The target is a DUF3168 domain-containing protein from Actinomycetes, and the binder is an antibody Fv. All structures and binding effects here are computed, not measured, and may be mistaken.

Target sequence: MPVLAAWPPAARIVGAVVDDVGTVVGETGTDLLVLLQGGQRVIRVRRIGGTDDRVTDIARIDVRVYAVDLSNAEVGSESVRQCLLSGPVATAHGVLDRAETEVGPQEVPSPDPENYRVVSATYRVSVRRR

Starting Fv: VH: EVQLVESGAEVKKPGSSVKVSCKASGGTFTDYKISWVRQAPGQGLEWMGRINIRVRITRYAQKFQGRVTITADESTSTAYMELSSLRSEDTAVYYCARTEFIDFTYVLDYWGQGTTVTVSS VL: QSALTQPASVSGSLGQSVTISCTGTSSDVGYYAGVSWYQQHPGKAPNLMIYDTNRPSGVSNRFSGSKSGNTASLTISGLQAEDEADYYCSSYGNNDNTVFGGGTKLTVL

The predicted pose of the binder on its target:
Amino acid sequence: MPVLAAWPPAARIVGAVVDDVGTVVGETGTDLLVLLQGGQRVIRVRRIGGTDDRVTDIARIDVRVYAVDLSNAEVGSESVRQCLLSGPVATAHGVLDRAETEVGPQEVPSPDPENYRVVSATYRVSVRRR
Amino acid sequence: EVQLVESGAEVKKPGSSVKVSCKASGGTFTDYKISWVRQAPGQGLEWMGRINIRVRITRYAQKFQGRVTITADESTSTAYMELSSLRSEDTAVYYCARTEFIDFTYVLDYWGQGTTVTVSS
Amino acid sequence: QSALTQPASVSGSLGQSVTISCTGTSSDVGYYAGVSWYQQHPGKAPNLMIYDTNRPSGVSNRFSGSKSGNTASLTISGLQAEDEADYYCSSYGNNDNTVFGGGTKLTVL
């Protein structure tokens, strides 16, 4: 019996589901402020843990929404939440089978609070091999 | 398999509006994102905007904000782009394209055949 | 006014290789947002050739994509007459989530 195939990458699936709420990035880099001042929301999606039952990958996903002002970041984070809860969704990376809110949208400390604000939420995301 | 079929050519006068349709077949329409891209004669491609049909979020290029409206009708699997206050420089071929987001890249993988819009007095 | 700069034209002889560049105005193009490449023959709709560094199913392996710094590149090896076309890159811009480069006309000599 060969080694089982890896699950589809849960963080990339989440990114593909929410990509129109803002500009989804893998990392926040030196150009973050340029994007934000250009009027874009920026979204970072990162897996921060999870578990499995051998059939379903159950990932803990941190989604951070960056914006110049808090109201825009809050609107963006709630839009992300509703996009994920409205599943299931097929993406080029695989299918989001289910998502549940673990920690709802909340402001978190900004690395650069004079220039932008950050709203974070945590989700449990279910993905299957297919 | 995915096919996008656009409406026929239009001739319009300055100051009027045009509404181009894009009927999709294959796949599940509500999972689609549809971009609109135009090309003036002898010129390059110009992104106008996109609709994410499932979540009903639209994004418009800054240049067209206020003049363009992108909508979709799920019952007919058809997306629409309406451009108002037409000028002669709006003469172009207008494409719809299905858009995916994969590996941090927006990908326009299936294109309509293009709709020629001519704006003349 | 494009955030992506391409050469206006490039040329190469049959059987040779040619590379078309796409340079962003931000140092982050290609690092945070991938670049997609499209081929367009006269009178036809564009076709997707490359996204980031990946080749879609059905696209000849003579086409490849690469990136370094804020520049993405499309390389076409073993040039054939049918490769003569316009080529566009696309990525995010400063104000818009999607923009196209100005396009590059490839002439096969």
């Amino acid at each position: 019996m060969p080694v089982l195939a890896a699950w589809p990458p849960a963080a990339r699936i989440v990114g593909a589901v929410v990509d129109d709420v803002g500009t989804v990035v893998g990392e926040t880099g030196t150009d973050l402020l340029v994007l934000l001042q250009g009027g874009q929301r920026v979204i970072r999606v990162r897996r921060i843990g999870g578990t499995d039952d051998r059939v379903t990958d159950i990932a803990r996903i941190d989604v951070r929404v960056y914006a110049v002002d808090l109201s825009n970041a809050e609107v963006g984070s709630e839009s992300v939440r509703q996009c994920l809860l409205s599943g299931p969704v097929a993406t080029a990376h695989g299918v989001l089978d289910r998502a549940e809110t673990e920690v709802g949208p909340q402001e978190v400390p900004s690395p650069d609070p004079e220039n932008y604000r950050v709203v974070s939420a945590t989700y449990r995301v279910s993905v299957r091999r297919r | 398999e995915v096919q996008l079929v656009e409406s026929g050519a239009e001739v319009k006068k300055p100051g009027s509006s045009v509404k181009v349709s894009c009927k999709a077949s294959g796949g599940t329409f509500t999972d689609y994102k549809i971009s609109w891209v135009r090309q003036a004669p002898g010129q390059g491609l110009e992104w106008m905007g996109r609709i994410n049909i499932r979540v009903r979020i639209t994004r418009y290029a800054q240049k067209f904000q206020g003049r363009v409206t992108i909508t979709a009708d799920e019952s007919t699997s058809t997306a629409y782009m309406e451009l108002s206050s037409l000028r002669s420089e709006d003469t172009a071929v207008y494409y719809c394209a299905r858009t995916e987001f994969i590996d941090f890249t927006y990908v326009l993988d299936y294109w309509g055949q293009g709709t020629t819009v001519t704006v003349s007095s | 006014q494009s955030a992506l700069t391409q050469p206006a034209s490039v040329s190469g002889s049959l059987g040779q290789s040619v590379t078309i560049s796409c340079t962003g105005t931000s140092s982050d193009v290609g690092y945070y947002a991938g670049v997609s490449w499209y081929q367009q023959h006269p009178g036809k709709a564009p076709n997707l050739m490359i996204y980031d560094t990946n080749r879609p199913s059905g696209v000849s392996n003579r086409f490849s994509g690469s990136k370094s710094g804020n520049t993405a590149s499309l390389t076409i090896s073993g040039l054939q007459a049918e490769d003569e076309a316009d080529y566009y890159c696309s990525s995010y811009g400063n104000n818009d989530n999607t923009v196209f480069g100005g396009g590059t006309k490839l002439t096969v000599l």

Numbering runs sequentially along each chain. Binder residues are marked VH or VL; unmarked ones belong to the target.

The starting design, our first reference, sits over the target's acidic pair D19 and D20. VH K33 and VH R50 form salt bridges to them, respectively, backed by hydrogen bonds from VH Y106 and VH N52. In CDR-H3, VH F101 and VH F104 meet at V24, while VH D103 pairs with R12. VH R54 and VH V55 reach the C83 region, and VL Y32 lies along the loop from V25 to G29.

## Mutant 1

Under VH T30R, VH F101L and VL Y32S, predicted binding is greatly improved. The contacts do not readily explain why. VH R30, like the threonine, has no stable partner. VH L101 keeps D19 and V24 but leaves G15, and VL S32 only grazes the loop that tyrosine covered and hydrogen-bonded. VH N52 and VH R54 gain backbone hydrogen bonds to D19 and V17, though others disappear. All three substitutions enter the reference, with no individual credit.

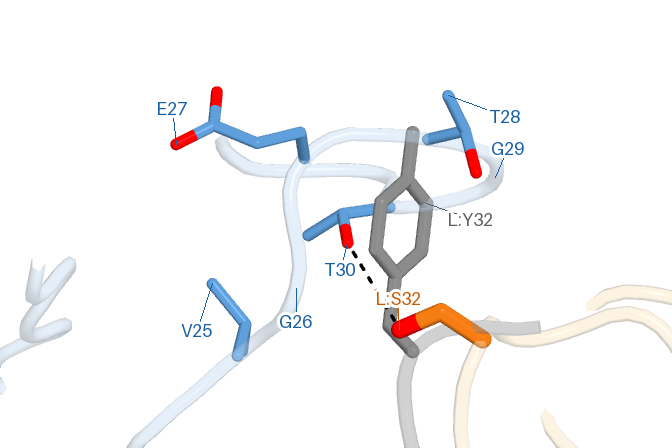
VL Y32S beside target V25 to T30, with the old side chain gray, the new orange and the target blue. These views use one predicted model apiece and draw its polar contacts as dashes; the text counts only contacts that most of the models share.

## Mutant 2

VH K33H with VH R59N is predicted to be very unfavorable for binding. In the reference, these positions form salt bridges with D19 and D20, respectively. The mutant cannot be placed reliably on the target. Both replacements are shorter and largely uncharged, so they probably leave the acidic pair poorly compensated.

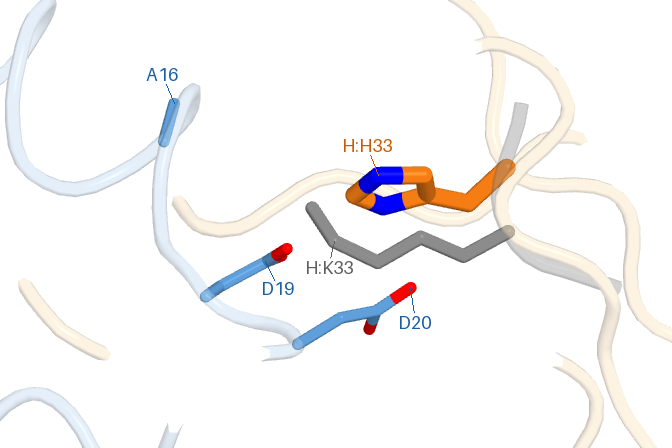
VH K33H near target A16, D19 and D20.

## Mutant 3

I'd call VH V55Y plus VH I102H a heavy loser for predicted binding. The original side chains rest against C83 and A92. Now the Fv sits differently, with VH Y55 against D20 and VH H102 just brushing it. Larger or more polar rings may fit the original nonpolar contacts badly, though either substitution could drive the shift.

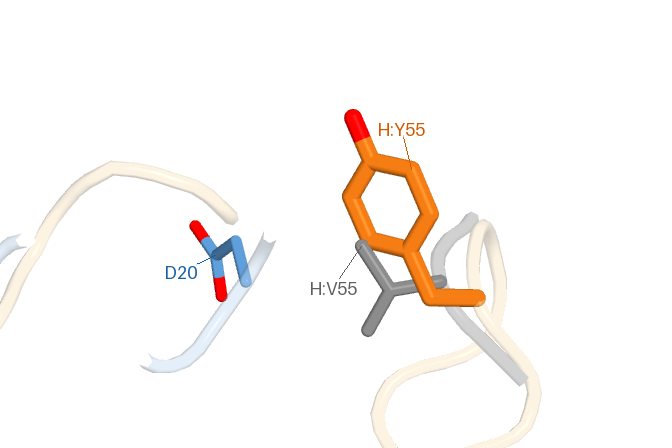
VH V55Y near target D20, with the old binder overlaid on the new pose.

## Mutant 4

Comment on VH D103L with VL N97G: seems to hurt modelled binding badly. No dependable pose emerges. VH D103 pairs with R12 and bonds to H93 through its backbone, whereas VL N97 only skims T23 and Q40. Leucine cannot balance arginine's charge, making the VH substitution the likelier cause.

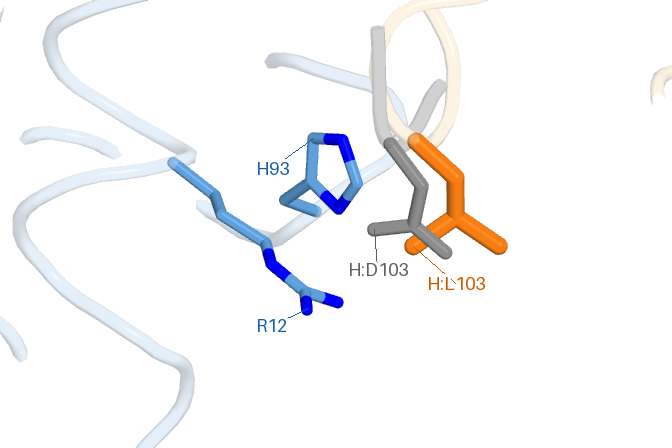
VH D103L with target R12 and H93.

## Mutant 5

In the variant with VH K33R, VH F104Y, VL S32G and VL D96N, predicted binding is far weaker than in the reference. Its placement is uncertain. The two VL positions make little contact beforehand, so suspicion falls on VH. A bulkier cation at D19, or an added hydroxyl near V24 and V25, may be too much for a close fit.

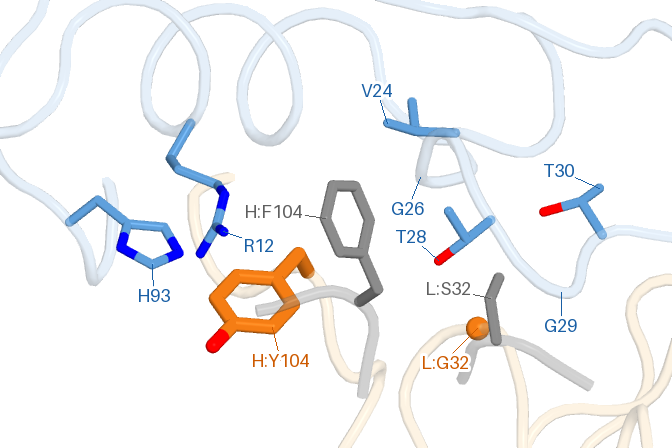
VH F104Y and VL S32G overlaid on the reference pose, near target R12, V24, G26 and G29.

## Mutant 6

Computed binding under VH D31P and VH L101F is impaired. The restored phenylalanine adds G15 and A16 to its contacts, while proline gives up a light touch on V89 and A90. Neighboring hydrogen bonds also rearrange. Since the ring gains packing, I suspect proline's constraint on the CDR-H1 backbone.

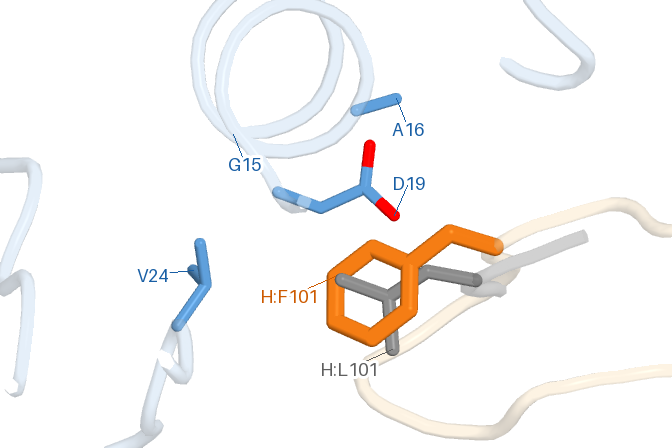
VH L101F against target G15, A16, D19 and V24.

## Mutant 7

The set VH V55M, VH L101F, VL Y31N and VL N95S is favorable for predicted binding. The longer, flexible VH M55 keeps C83 and also reaches D20 and V21, and VH F101 again covers G15 and A16. VL N31 touches G29 instead of T30, while VL S95 stays marginal. Broader packing plausibly helps, and all four carry forward. The result also adds to the suspicion of proline in mutant 6.

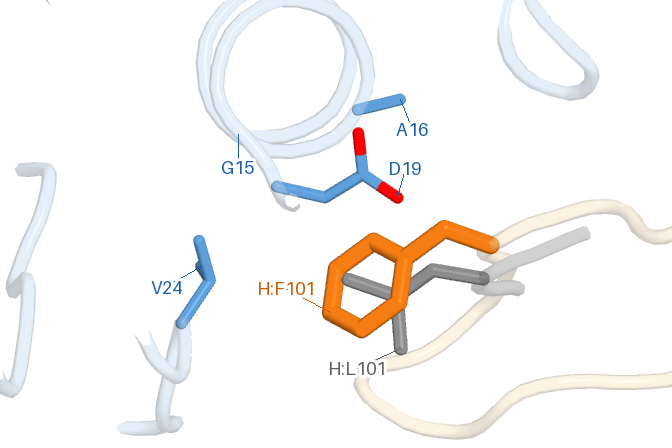
VH L101F in this mutant, beside target G15, A16, D19 and V24.

## Mutant 8

I'd expect VH F101D with VL D96L to be a big loser for binding. The model settles on no trustworthy pose. Aspartate removes the ring spanning G15, A16, D19 and V24 and would bring negative charge beside D19, a likely repulsion. Replacing VL D96, which leans on Q40 in the reference, may add to the cost.

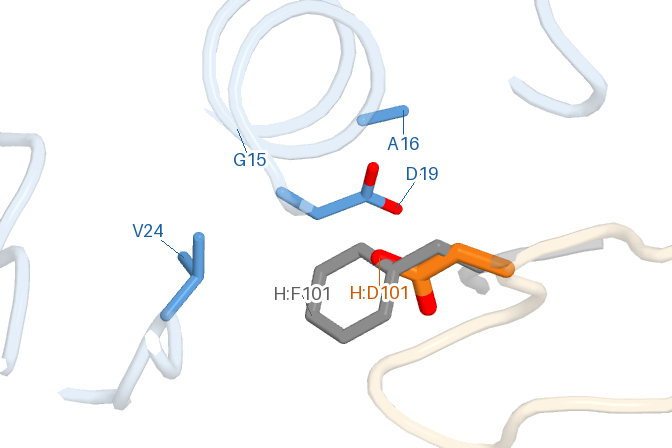
VH F101D with target G15, A16, D19 and V24.

## Mutant 9

Comment on VH F101K, VH F104L and VL D96E: they seem to hurt predicted binding severely. Both phenylalanines around V24 go, the side chain facing Q40 lengthens, and the complex is unresolved. Lysine might in principle pair with D19, but any such attraction apparently cannot offset the combined changes.

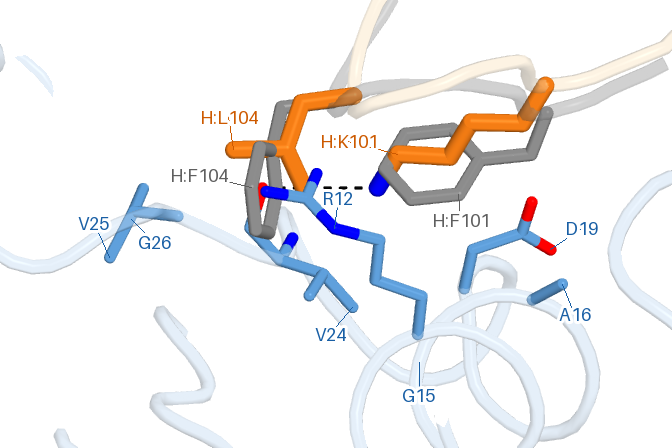
VH F101K and VH F104L near target R12, D19, V24 and V25.

## Mutant 10

With VH D31N and VL Y92R, modelled binding is about as strong as in the reference. VH D31 packs against V89 and A90 and hydrogen-bonds to the A90 backbone, whereas asparagine scarcely reaches them. VL R92 trades tyrosine's contact with T23 for a hydrogen bond to the V24 backbone. A loss and a gain may cancel. The reference is unchanged.

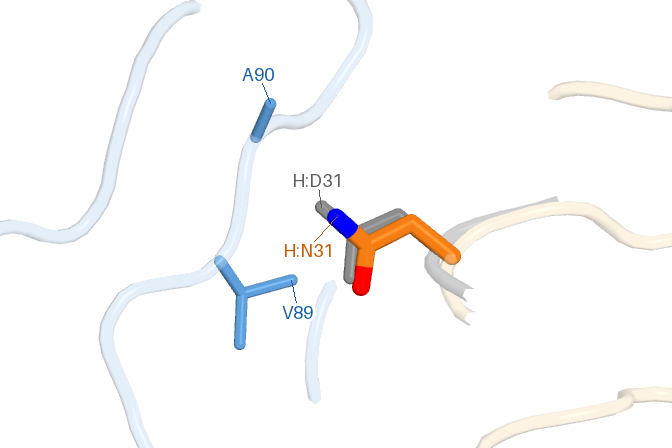
VH D31N beside target V89 and A90.

## Mutant 11

Predicted binding under VL Y92R and VL S95N is improved. VL R92 again bonds to the V24 backbone, a natural partner for a long hydrogen-bond donor, and VL D96 now packs and hydrogen-bonds with T23. VL N95, like serine, only grazes Q40. The contacts point to the arginine, this time with VH D31 intact, although it is never tested alone. Both substitutions join the reference.

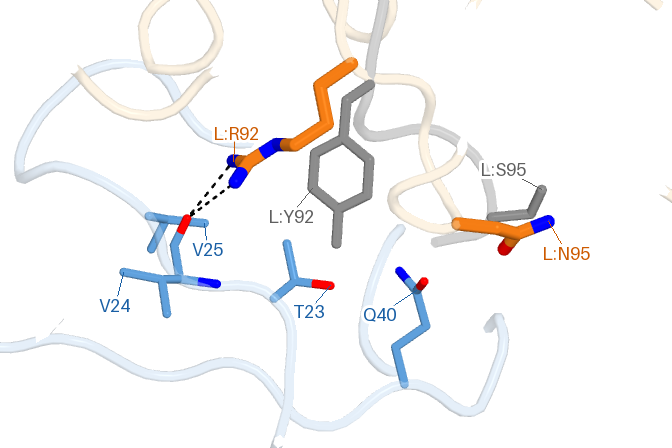
VL Y92R and VL S95N with target T23, V24, V25 and Q40.

## Mutant 12

Together, VH M55N, VH F104G and VL N31Y are computed to be highly unfavorable for binding. Glycine loses all the ring's packing on R12 and V24 to G26. VH N55 barely reaches D20 and C83, and VL Y31 leaves G29 to brush V25. Stripping nonpolar surface from two separate patches probably accounts for the drop.

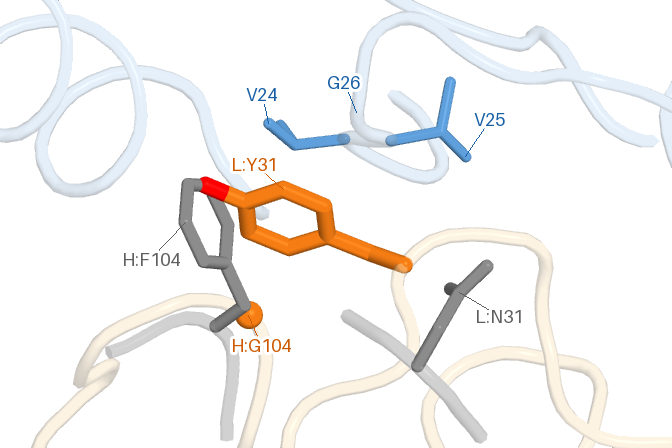
VL N31Y and VH F104G near target V24 to G26, with the old binder overlaid on the new pose.

## Mutant 13

I'd call the VH set R50N, I102T, D103S and Y106R a major loser for predicted binding. It removes the charged partners of D20 and R12, shrinks the side chain against A92 and H93, and replaces the tyrosine bonded to D19. With so many changes and no reliable pose, the cost cannot be apportioned.

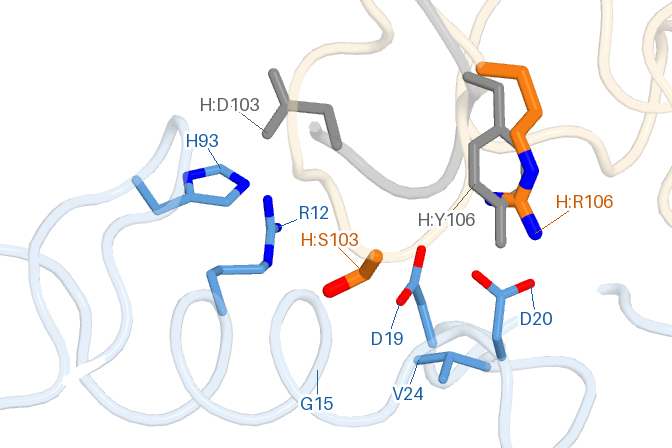
VH D103S and VH Y106R overlaid on the reference pose, near target R12, D19, D20 and H93.

## Mutant 14

Comment on VH R54Y, VH M55L, VL N31V and VL S32N: together they seem not to matter for predicted binding. VH Y54 extends from V89 to V17, C83 and S86, with backbone hydrogen bonds to C83 and G87. VH L55 keeps D20 and C83 but exchanges V21 for V18. VL V31 loses G29, and VL position 32 stays unengaged. The added contacts bring no net gain, so the reference stands.

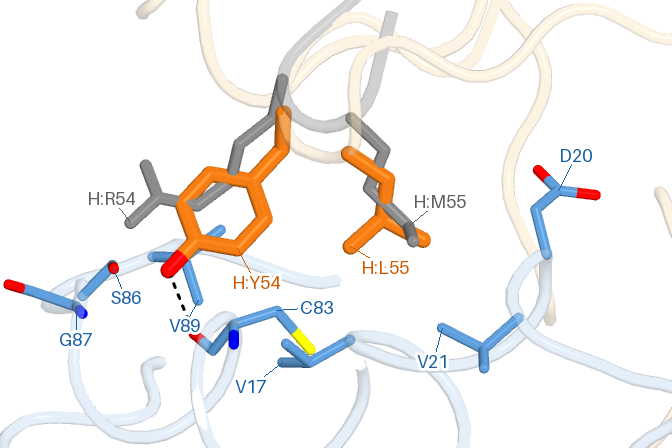
VH R54Y and VH M55L among target V17, D20, C83, S86 and V89.

## Mutant 15

In the VH I57E, VH Y106V variant, binding is expected to be weaker than in the reference. Glutamate loses isoleucine's contact with D20, perhaps through like-charge repulsion. Valine lacks tyrosine's reach and hydroxyl, and loses D19. The salt bridge from VH R59 to D20 also goes, and VL R92 switches its backbone bond from V24 to D19.

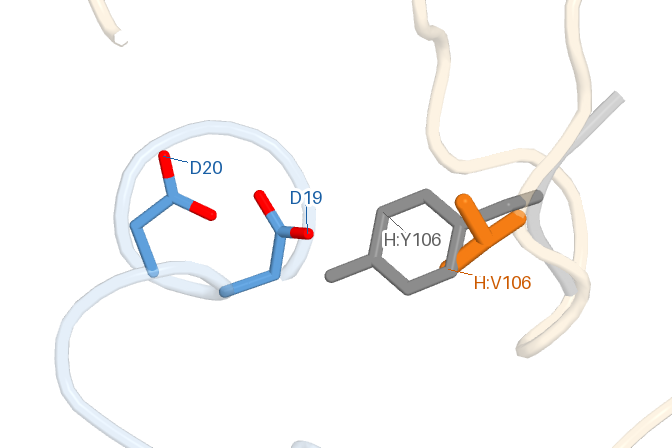
VH Y106V beside target D19 and D20.

## Mutant 16

Modelled binding under VH R54M, VH R59H, VH I102L and VL N31H is sharply impaired. No convincing arrangement is found. Histidine is unlikely to reproduce the salt bridge and backbone hydrogen bond that VH R59 makes with D20. That echoes mutant 2, but disturbed packing at V89, A92, H93 or G29 could contribute.

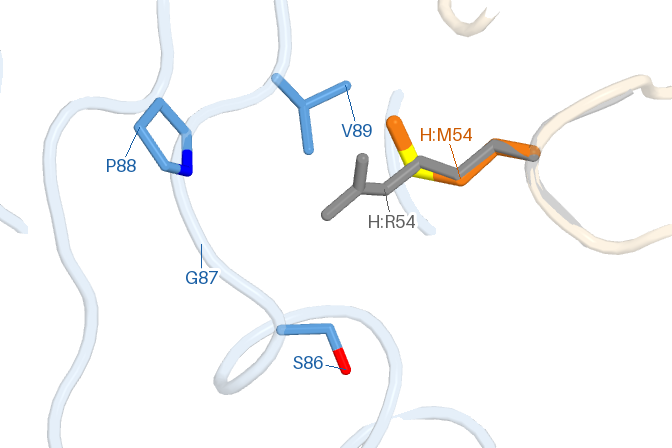
VH R54M overlaid on the reference pose, beside target S86 to V89.

## Mutant 17

VH D31M with VH F104H and VL N31L is strongly unfavorable for predicted binding. VH H104 retains V24 and V25 and bonds to the G26 backbone, but no longer packs against R12. VH M31 keeps V89 and loses A90, while VL L31 loses G29. A smaller, polar ring may be a poor substitute for phenylalanine, though the other losses cloud that reading.

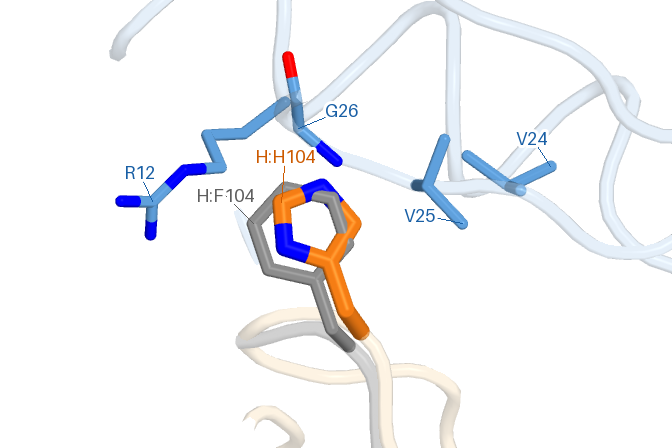
VH F104H with target R12 and V24 to G26.

## What the predictions favor

Mutant 11 is the best design, with predicted binding far better than at the start and a confidently modelled interface. It carries VH T30R, VH V55M, VL Y31N, VL Y32S and VL Y92R.

Final Fv: VH: EVQLVESGAEVKKPGSSVKVSCKASGGTFRDYKISWVRQAPGQGLEWMGRINIRMRITRYAQKFQGRVTITADESTSTAYMELSSLRSEDTAVYYCARTEFIDFTYVLDYWGQGTTVTVSS VL: QSALTQPASVSGSLGQSVTISCTGTSSDVGNSAGVSWYQQHPGKAPNLMIYDTNRPSGVSNRFSGSKSGNTASLTISGLQAEDEADYYCSSRGNNDNTVFGGGTKLTVL

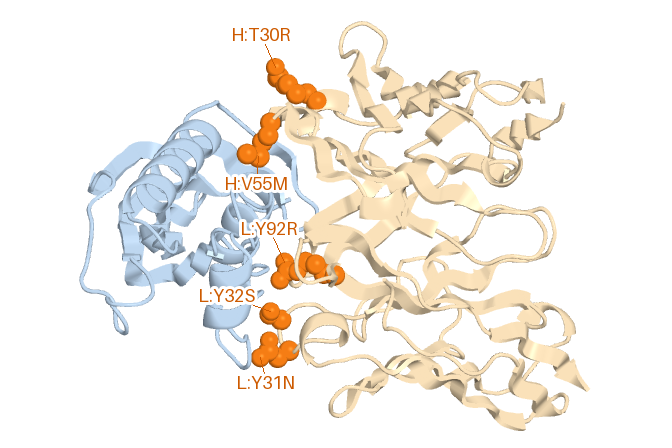
The final complex, with the target pale blue, the binder pale orange and side chains that differ from the start as orange spheres.

Every mutant combines substitutions, so preferences at single positions are inferences. The predictions favor surrounding D19 and D20 with cations at VH 33, 50 and 59, supported by hydrogen bonds from VH N52 and VH Y106. They favor phenylalanines at VH 101 and 104 around V24, aspartate at VH 103 facing R12, and isoleucine at VH 102 against A92. Toward the edges, the preferred pattern has methionine or leucine at VH 55 against C83, aspartate at VH 31 by A90, and arginine at VL 92 reaching the V24 backbone. VH 54, VL 31 and VL 32 appear more accommodating.

The predictions argue against removing salt bridges, placing acids beside D19 or D20, and putting proline at VH 31. Even conservative changes in the core deserve caution: every mutant that replaces VH K33 or VH F104 is predicted to bind far worse.